Designing a minibinder against tautomerase

The target is a tautomerase: MPTILIKTPADALTALQRERMIAAVNTAATQCSGLGPDPRQRSLCWVIAEEVPAGFWRCGGSADFLHVIPCLVHVLAPAGVLDEQHRSRYAAVVHQAILESLALPDTQRLVASIMVSDVTDGTWGPNGQLWTLPQFVEAAGYSHLQAPVNR

The starting minibinder: DEIYKDLDVDLDALFNENGGNFYFNELLVIMLFERDDGTARMFFIFFNPEDGEVLFTISVELPKNVTKEEIKEVAKEVVEEGKERIKELEQ

This is the structural model for those sequences.
């Protein structure tokens, strides 16, 4: 179950750019997390994008975002789903998914801050329950955590 | 290195119901991004399998009306270029 939280400054992106970004991040997160192909497994990937009102986001004290487009990304995964190498690839793929989906003009550049956090086992779960890693694996598939497949 | 010599990319994955226009494994990610005007960009990320760090990236612009077969041919050429770059880095 990854949850991906994205913040961008208000008026920095068009509605189409945001729509494309959300779709691209959903696909990247689904693939990087190893979610199974079942719609129920895929629905465990949540991508939530929010805009921060003008003047409430500062980079070095500046709110001038005509040329630099800041983006804050939080990737939350259950502890045990990702190891160090997997997190590195996840961050790179999510970054490129955002960058390419935005298709920024040459006058702008993306500056993305990406955090990849583990949620402590037994502290995250659906509908009033808290799950352990085996329950996440069963629900989501997490193909990289499955035992080797015998035919 | 020898790890990448066995890389066999199933390019049909770019067009399958897994639907992201993505091919993903621990060595290589291929992403295909379409634009409003019908042009597209392919992006290739090559990873060091030992630590997951990006070795390098390659991007390719695709014109309007490119066919799936043309996309597959472009991807094959870039993957081979990437393999050659990896051999050079191992020097």
């Amino acid at each position: 179950m990854p949850t991906i939280l994205i913040k961008t400054p208000a008026d920095a992106l068009t509605a189409l750019q945001r729509e494309r970004m959300i779709a691209a991040v959903n696909t990247a997160a689904t693939q990087c997390s190893g979610l199974g192909p079942d719609p129920r497994q895929r629905s465990l990937c949540w991508v939530i994008a929010e805009e921060v009102p003008a003047g409430f986001w500062r980079c070095g004290g500046s709110a001038d975002f005509l040329h630099v487009i800041p983006c804050l990304v939080h990737v939350l995964a259950p502890a045990g789903v990702l190891d160090e190498q997997h997190r590195s690839r996840y961050a790179a793929v999510v970054h490129q998914a955002i960058l390419e989906s935005l298709a920024l003009p040459d006058t702008q550049r993306l500056v993305a801050s990406i955090m990849v956090s583990d949620v402590t086992d037994g502290t995250w779960g659906p509908n009033g329950q808290l799950w352990t890693l085996p329950q996440f694996v069963e629900a989501a598939g997490y193909s990289h955590l499955q035992a080797p497949v015998n035919r | 290195d020898e790890i990448y010599k066995d890389l066999d990319v199933d390019l049909d994955a770019l067009f399958n119901e897994n639907g992201g226009n993505f091919y993903f494994n621990e060595l290589l990610v291929i992403m295909l991004f379409e634009r409003d005007d019908g042009t597209a960009r392919m992006f290739f990320i090559f990873f060091n399998p030992e630590d997951g760090e990006v070795l390098f990236t390659i991007s390719v612009e695709l014109p309007k009306n490119v066919t799936k077969e043309e996309i597959k041919e472009v991807a094959k050429e870039v993957v081979e270029e990437g393999k050659e770059r990896i051999k050079e880095l191992e020097q």

All structures and binding effects described here are computed rather than measured, so however plausible, they remain predictions.

1. What does Glu26Tyr/Phe33Tyr do to the starting binder? Prediction: the pair is expected to reduce affinity, so the starting design remains the incumbent. Binder Glu26 only grazes target Arg89, while binder Phe33 rests against target Ala97 and Glu100. The candidate cannot be placed reliably on the target, leaving no new contacts to show which tyrosine is responsible.

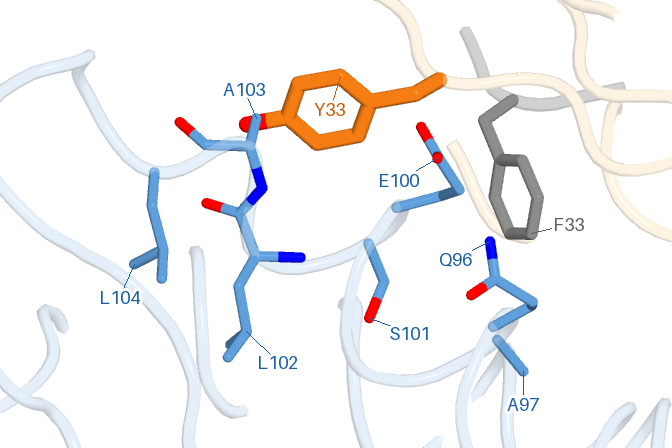
Phe33Tyr is overlaid on the earlier design's pose near target Ala97 and Glu100, with the old side chain gray, the new one orange and target residues blue. Dashes in these pictures mark polar contacts in a single prediction; the discussion ignores those that don't recur across predictions.

2. How do the loop substitutions Gly20Asn/Asp51Thr fare? Prediction: they should strengthen binding in the model, and both are kept. Binder position 20 skims target Thr27 before and after, and Thr51 adds only a faint contact with target Glu84 to those with Gln85 and Ser88. Elsewhere, binder Met31 reaches target Val93, binder Phe33 leaves target Ala97, and backbone hydrogen bonds rearrange. The benefit may therefore be indirect.

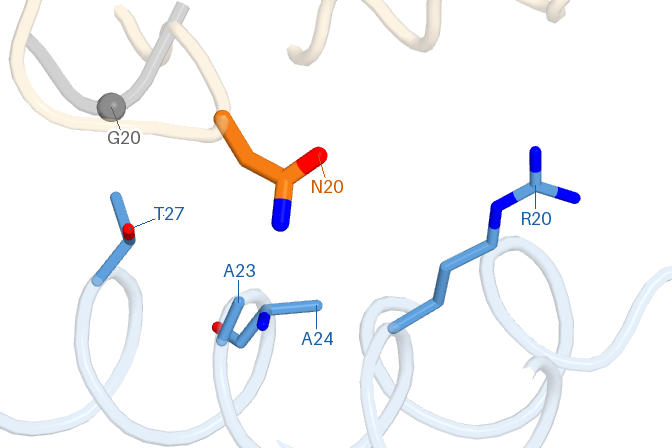
Gly20Asn is shown with target Ala23, Ala24 and Thr27.

3. What follows from Glu26Trp/Leu28Asp? Prediction: a large loss, and the incumbent stays. Binder Glu26 has a backbone hydrogen bond with target Arg89, whereas binder Leu28, on the second strand, has no lasting target contact. No dependable complex emerges for the candidate. Tryptophan might crowd the loop, or aspartate might unsettle the binder's fold.

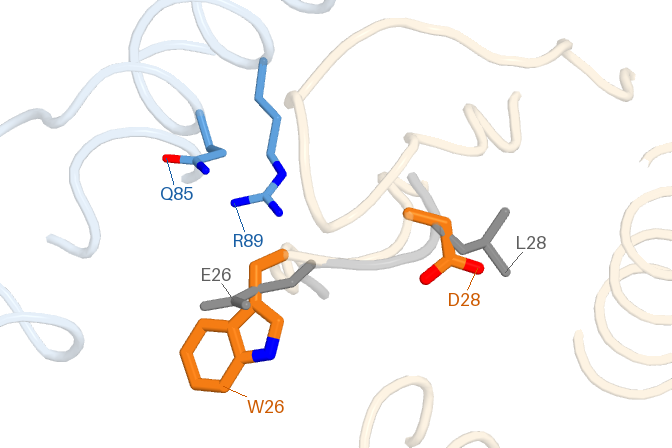
Glu26Trp/Leu28Asp appears with target Gln85 and Arg89.

4. What about Phe22Tyr/Phe24Ala, on the first strand? Prediction: this candidate is far inferior by the score and is dropped. In the incumbent, Phe22 covers target Thr27, Ala28 and Ala97, and binder Phe24 covers target Gln31, Cys32 and Val93. The candidate's placement is uncertain. Removing one ring and adding a hydroxyl to the other could each disturb this packing.

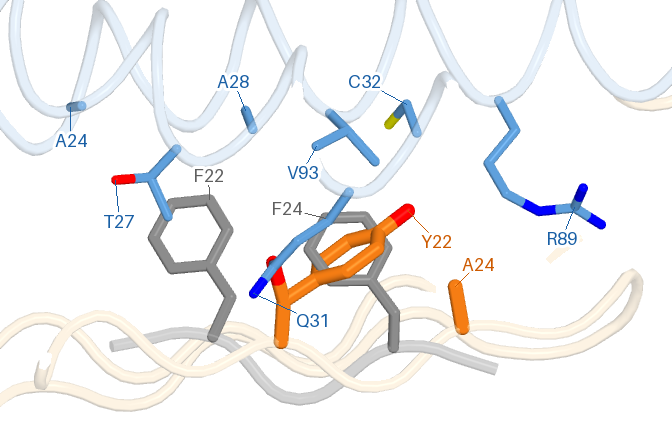
Phe22Tyr/Phe24Ala is drawn with target Thr27, Gln31, Cys32 and Val93.

5. How does Phe24Tyr/Ser59Lys compare? Prediction: it is expected to enhance affinity and becomes the incumbent. Binder Tyr24 stays against target Gln31 and Cys32, gives up Val93 and gains a hydrogen bond to Arg89. On the binder's fourth strand, where serine has no steady partner, the longer, positive Lys59 forms a salt bridge with target Glu100. Either new polar link could account for the result.

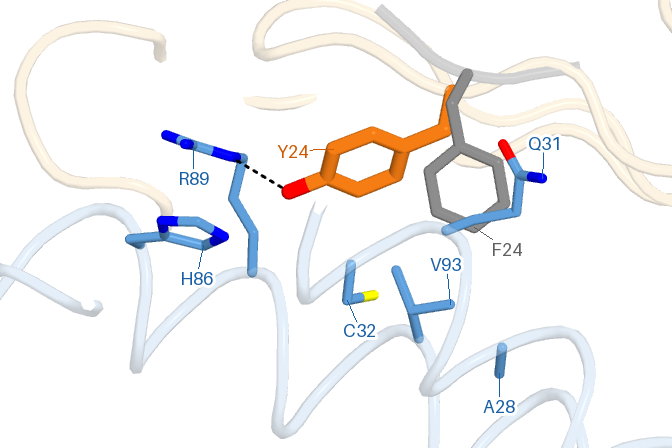
Phe24Tyr is shown among target Gln31, Cys32, Arg89 and Val93.

6. What happens with Gly52Arg alone? Prediction: binding is predicted to weaken sharply, so glycine stays. This binder loop residue makes a backbone hydrogen bond to target Ser88, and the arginine version finds no convincing binding position. The loop probably needs glycine's small size or its unusual backbone freedom.

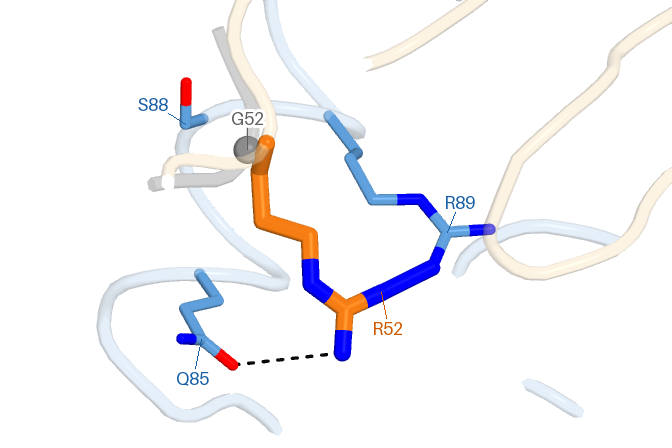
Gly52Arg appears beside target Gln85, Ser88 and Arg89.

7. Where does Asn20Asp/Phe22Leu land? Prediction: about level by the score, and neither substitution is kept. Binder Asn20 now hydrogen-bonds to target Gln31 and Arg42. Aspartate keeps the first bond, forms a salt bridge with the arginine and leans on target Thr27, without evident net benefit. Binder Leu22 meets target Thr27, Ala28 and Gln31 just as phenylalanine does, suggesting that a ring is dispensable here.

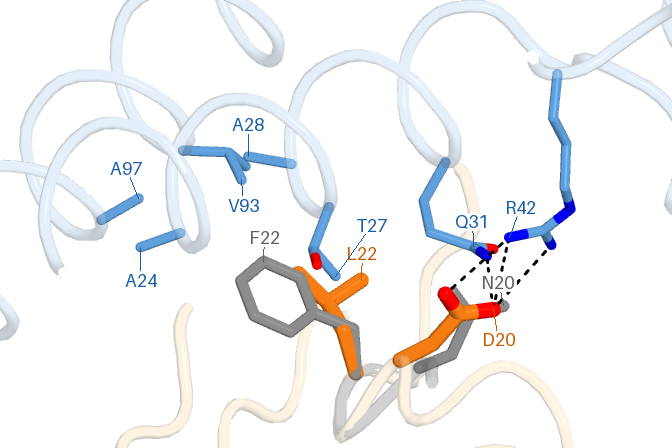
Asn20Asp/Phe22Leu is drawn with target Thr27, Ala28, Gln31 and Arg42.

8. What is the effect of Glu26Arg/Asp36Glu? Prediction: affinity is expected to be essentially unchanged, and the incumbent stands. Binder position 26 lies against target Arg89 with either charge, and either acid at binder position 36 forms a salt bridge with target Arg20. These preserved contacts fit the neutral outcome, although the binder also adds contacts with target Gln31 and Val93.

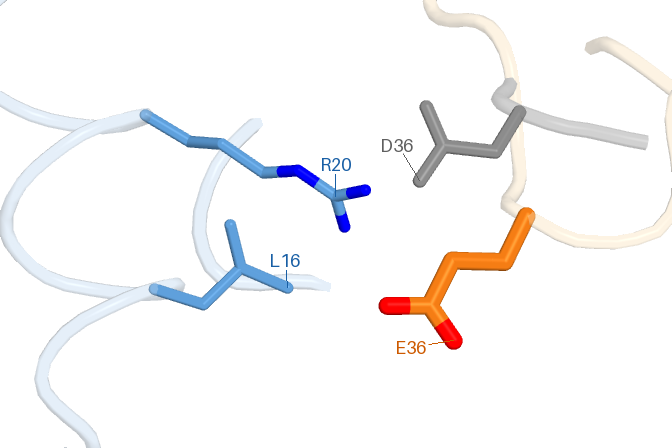
Asp36Glu is shown near target Leu16 and Arg20.

9. What comes of exchanging two rings for valines, Phe22Val/Phe43Val? Prediction: a gain, and both carry forward. Binder Val22 retains target Thr27 and Gln31 but loses Ala28, while Val43, on the binder's third strand, retains target Gln96 and Glu100. Binder Tyr24 and Phe33 gain packing against target Arg89 and Ala97, respectively, though binder Ile45 loses target Val93. Valine suits strands, and its smaller size may let neighbors settle closer.

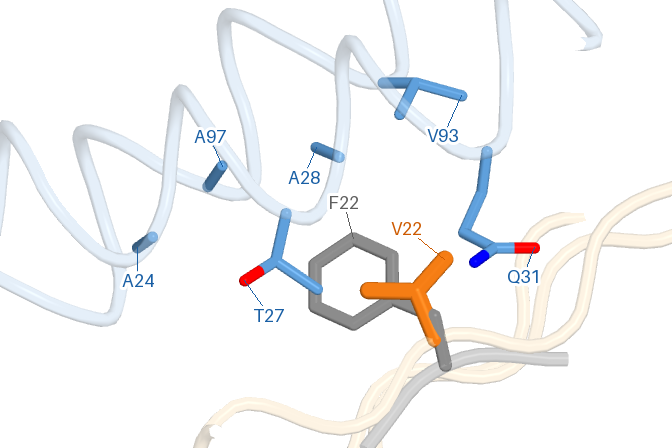
Phe22Val appears with target Thr27, Ala28 and Gln31.

10. How does the loop respond to Asn21Gly? Prediction: the candidate is superior by the score and takes over. Binder Asn21 has no persistent target contact, and glycine merely brushes target Thr27. Its neighbor Asn20, however, gains hydrogen bonds to target Thr27 and the backbone of Ala23. Glycine plausibly allows a loop shape that aims Asn20 at this target helix.

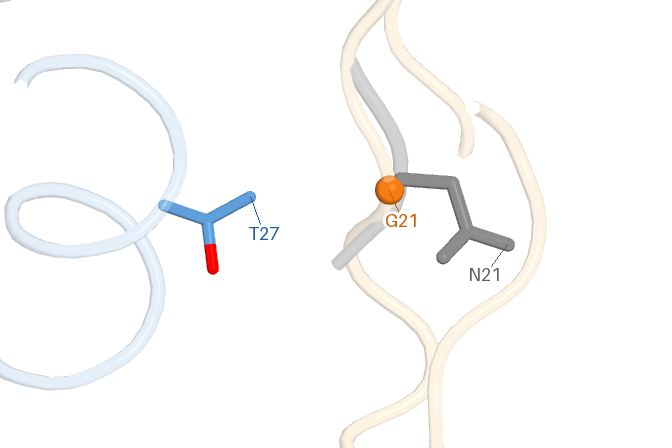
Asn21Gly is drawn beside target Thr27.

11. What does Met31Asn do on the second strand? Prediction: it is expected to reduce affinity greatly, and methionine is retained. Binder Met31 spans target Val93, Gln96 and Ala97, whereas asparagine scarcely reaches Gln96. A short, polar side chain seems unable to cover this largely nonpolar patch.

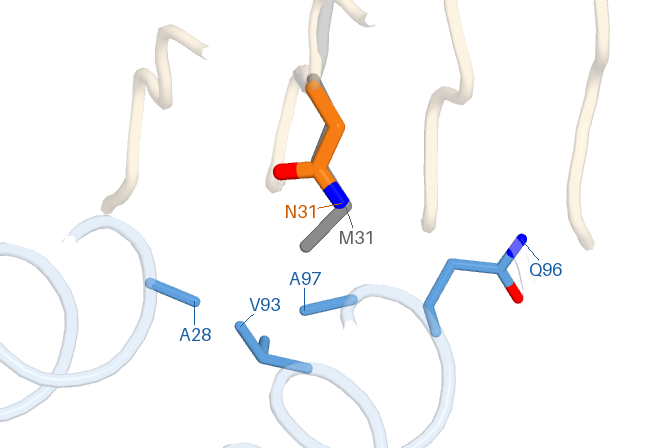
Met31Asn is shown with target Val93, Gln96 and Ala97.

12. How does Val29Ala/Ile45Leu perform? Prediction: a gain in computed affinity makes it the incumbent. Shortening binder residue 29 nearly removes its contact with target Val93. Meanwhile binder Leu45 reaches target Ala92, Val93 and Gln96, where isoleucine meets only Gln96. Alanine may make room for leucine's differently branched side chain, but neither substitution is tested alone.

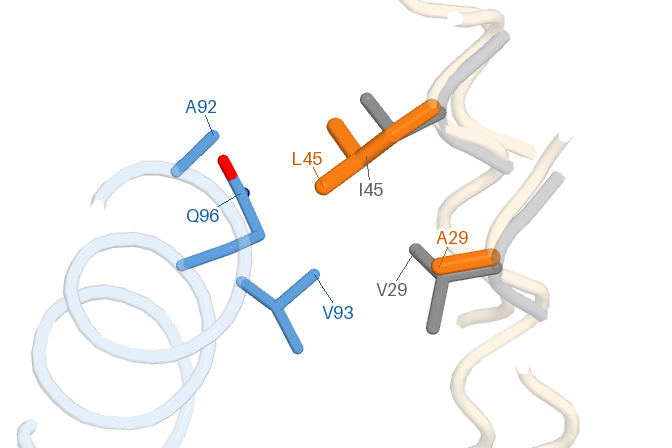
Val29Ala/Ile45Leu appears with target Ala92, Val93 and Gln96.

13. What results from Asp10Ile, in the binder's first helix? Prediction: it is modelled to weaken binding and is set aside. Neither side chain holds a target contact, so direct interactions do not explain the result. Binder Asn20 does lose its hold on target Ala23, Ala24 and Thr27, which suggests an effect passed along to the loop.

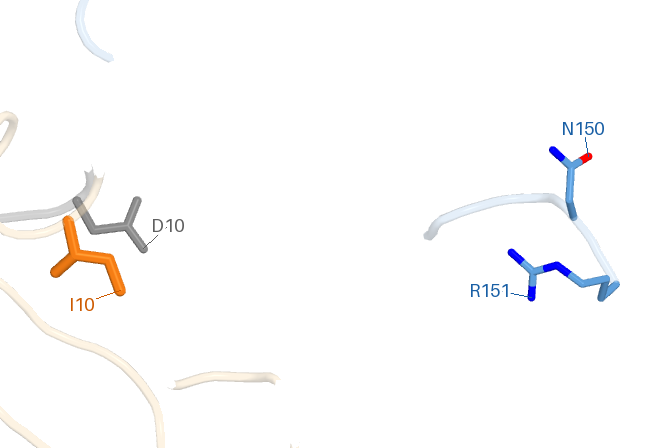
Asp10Ile is drawn with target Asn150 and Arg151.

14. Where does Asn20Gly/Phe33Leu stand? Prediction: far below the incumbent by the score, so neither is adopted. Lacking a side chain, binder Gly20 loses the hydrogen bonds to target Ala23 and Thr27 and the packing against Ala24. Binder Leu33 keeps target Glu100 but not Ala97. Both changes may contribute.

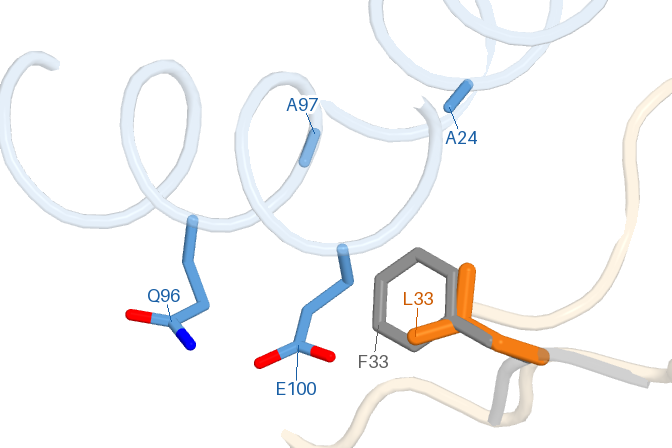
Phe33Leu is shown near target Ala97 and Glu100.

15. What does Val22Phe/Glu26Lys bring? Prediction: a loss, leaving the incumbent in place. Binder Phe22 adds target Ala28 and Val93 to valine's contacts, and binder Lys26 rests on target Arg89 as glutamate does. In the loop, binder Asn18 picks up target Gln31 and Arg42, but binder Asn20 loses target Ala23, Ala24 and Thr27. The larger ring may win its packing at Asn20's expense, though lysine could also matter.

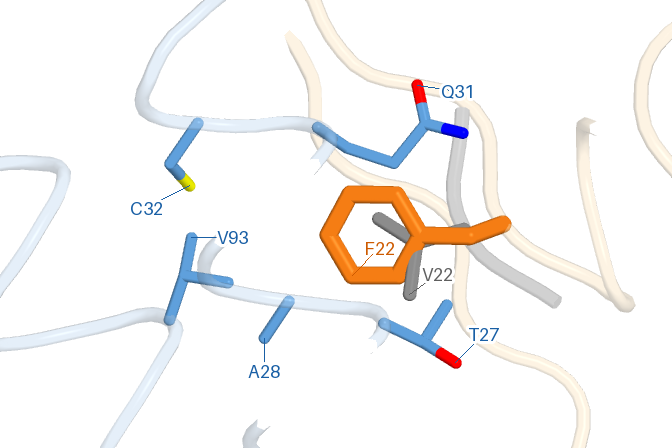
Val22Phe appears among target Thr27, Ala28, Gln31 and Val93.

The best design overall is candidate 12, far superior to the start by the score: DEIYKDLDVDLDALFNENGNGVYYNELLAIMLFERDDGTARMVFLFFNPETGEVLFTIKVELPKNVTKEEIKEVAKEVVEEGKERIKELEQ

It carries Gly20Asn/Asn21Gly/Phe22Val/Phe24Tyr/Val29Ala/Phe43Val/Ile45Leu/Asp51Thr/Ser59Lys, and its interface is predicted with confidence.

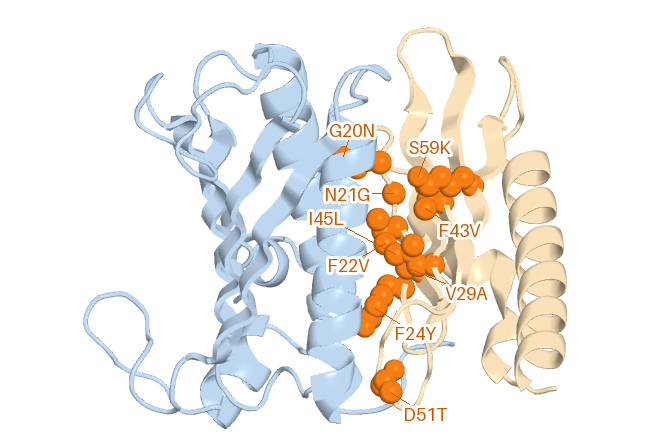
The final complex shows the target in pale blue and the binder in pale orange, with side chains that differ from the start as orange spheres.

Against this target, the predictions favor a hydrophobic sheet laid across the helices bearing target Thr27 to Cys32 and Arg89 to Glu100. Binder position 31 has the clearest need, a long nonpolar side chain such as methionine, and it is accompanied by Phe33, Leu45 and Phe47. Extra bulk is not automatically useful: the binder does better with valines at 22 and 43, and with Ala29 alongside Leu45, although these are tested as pairs.

Around that center, the predictions favor matched polar partners. Binder Asn20 hydrogen-bonds to target Ala23 and Thr27, and binder Tyr24 to target Arg89. An acid at binder position 36 pairs with target Arg20, while binder Arg41 and Lys59 pair with target Glu100. Glycine is preferred at binder loop positions 21 and 52.

The binder changes to avoid are a short polar residue at 31, a bulky one at 52, and those that pull Asn20 off the target helix. Aromatics at 26 and alanine at 24 also deserve caution, though each appears only alongside another substitution.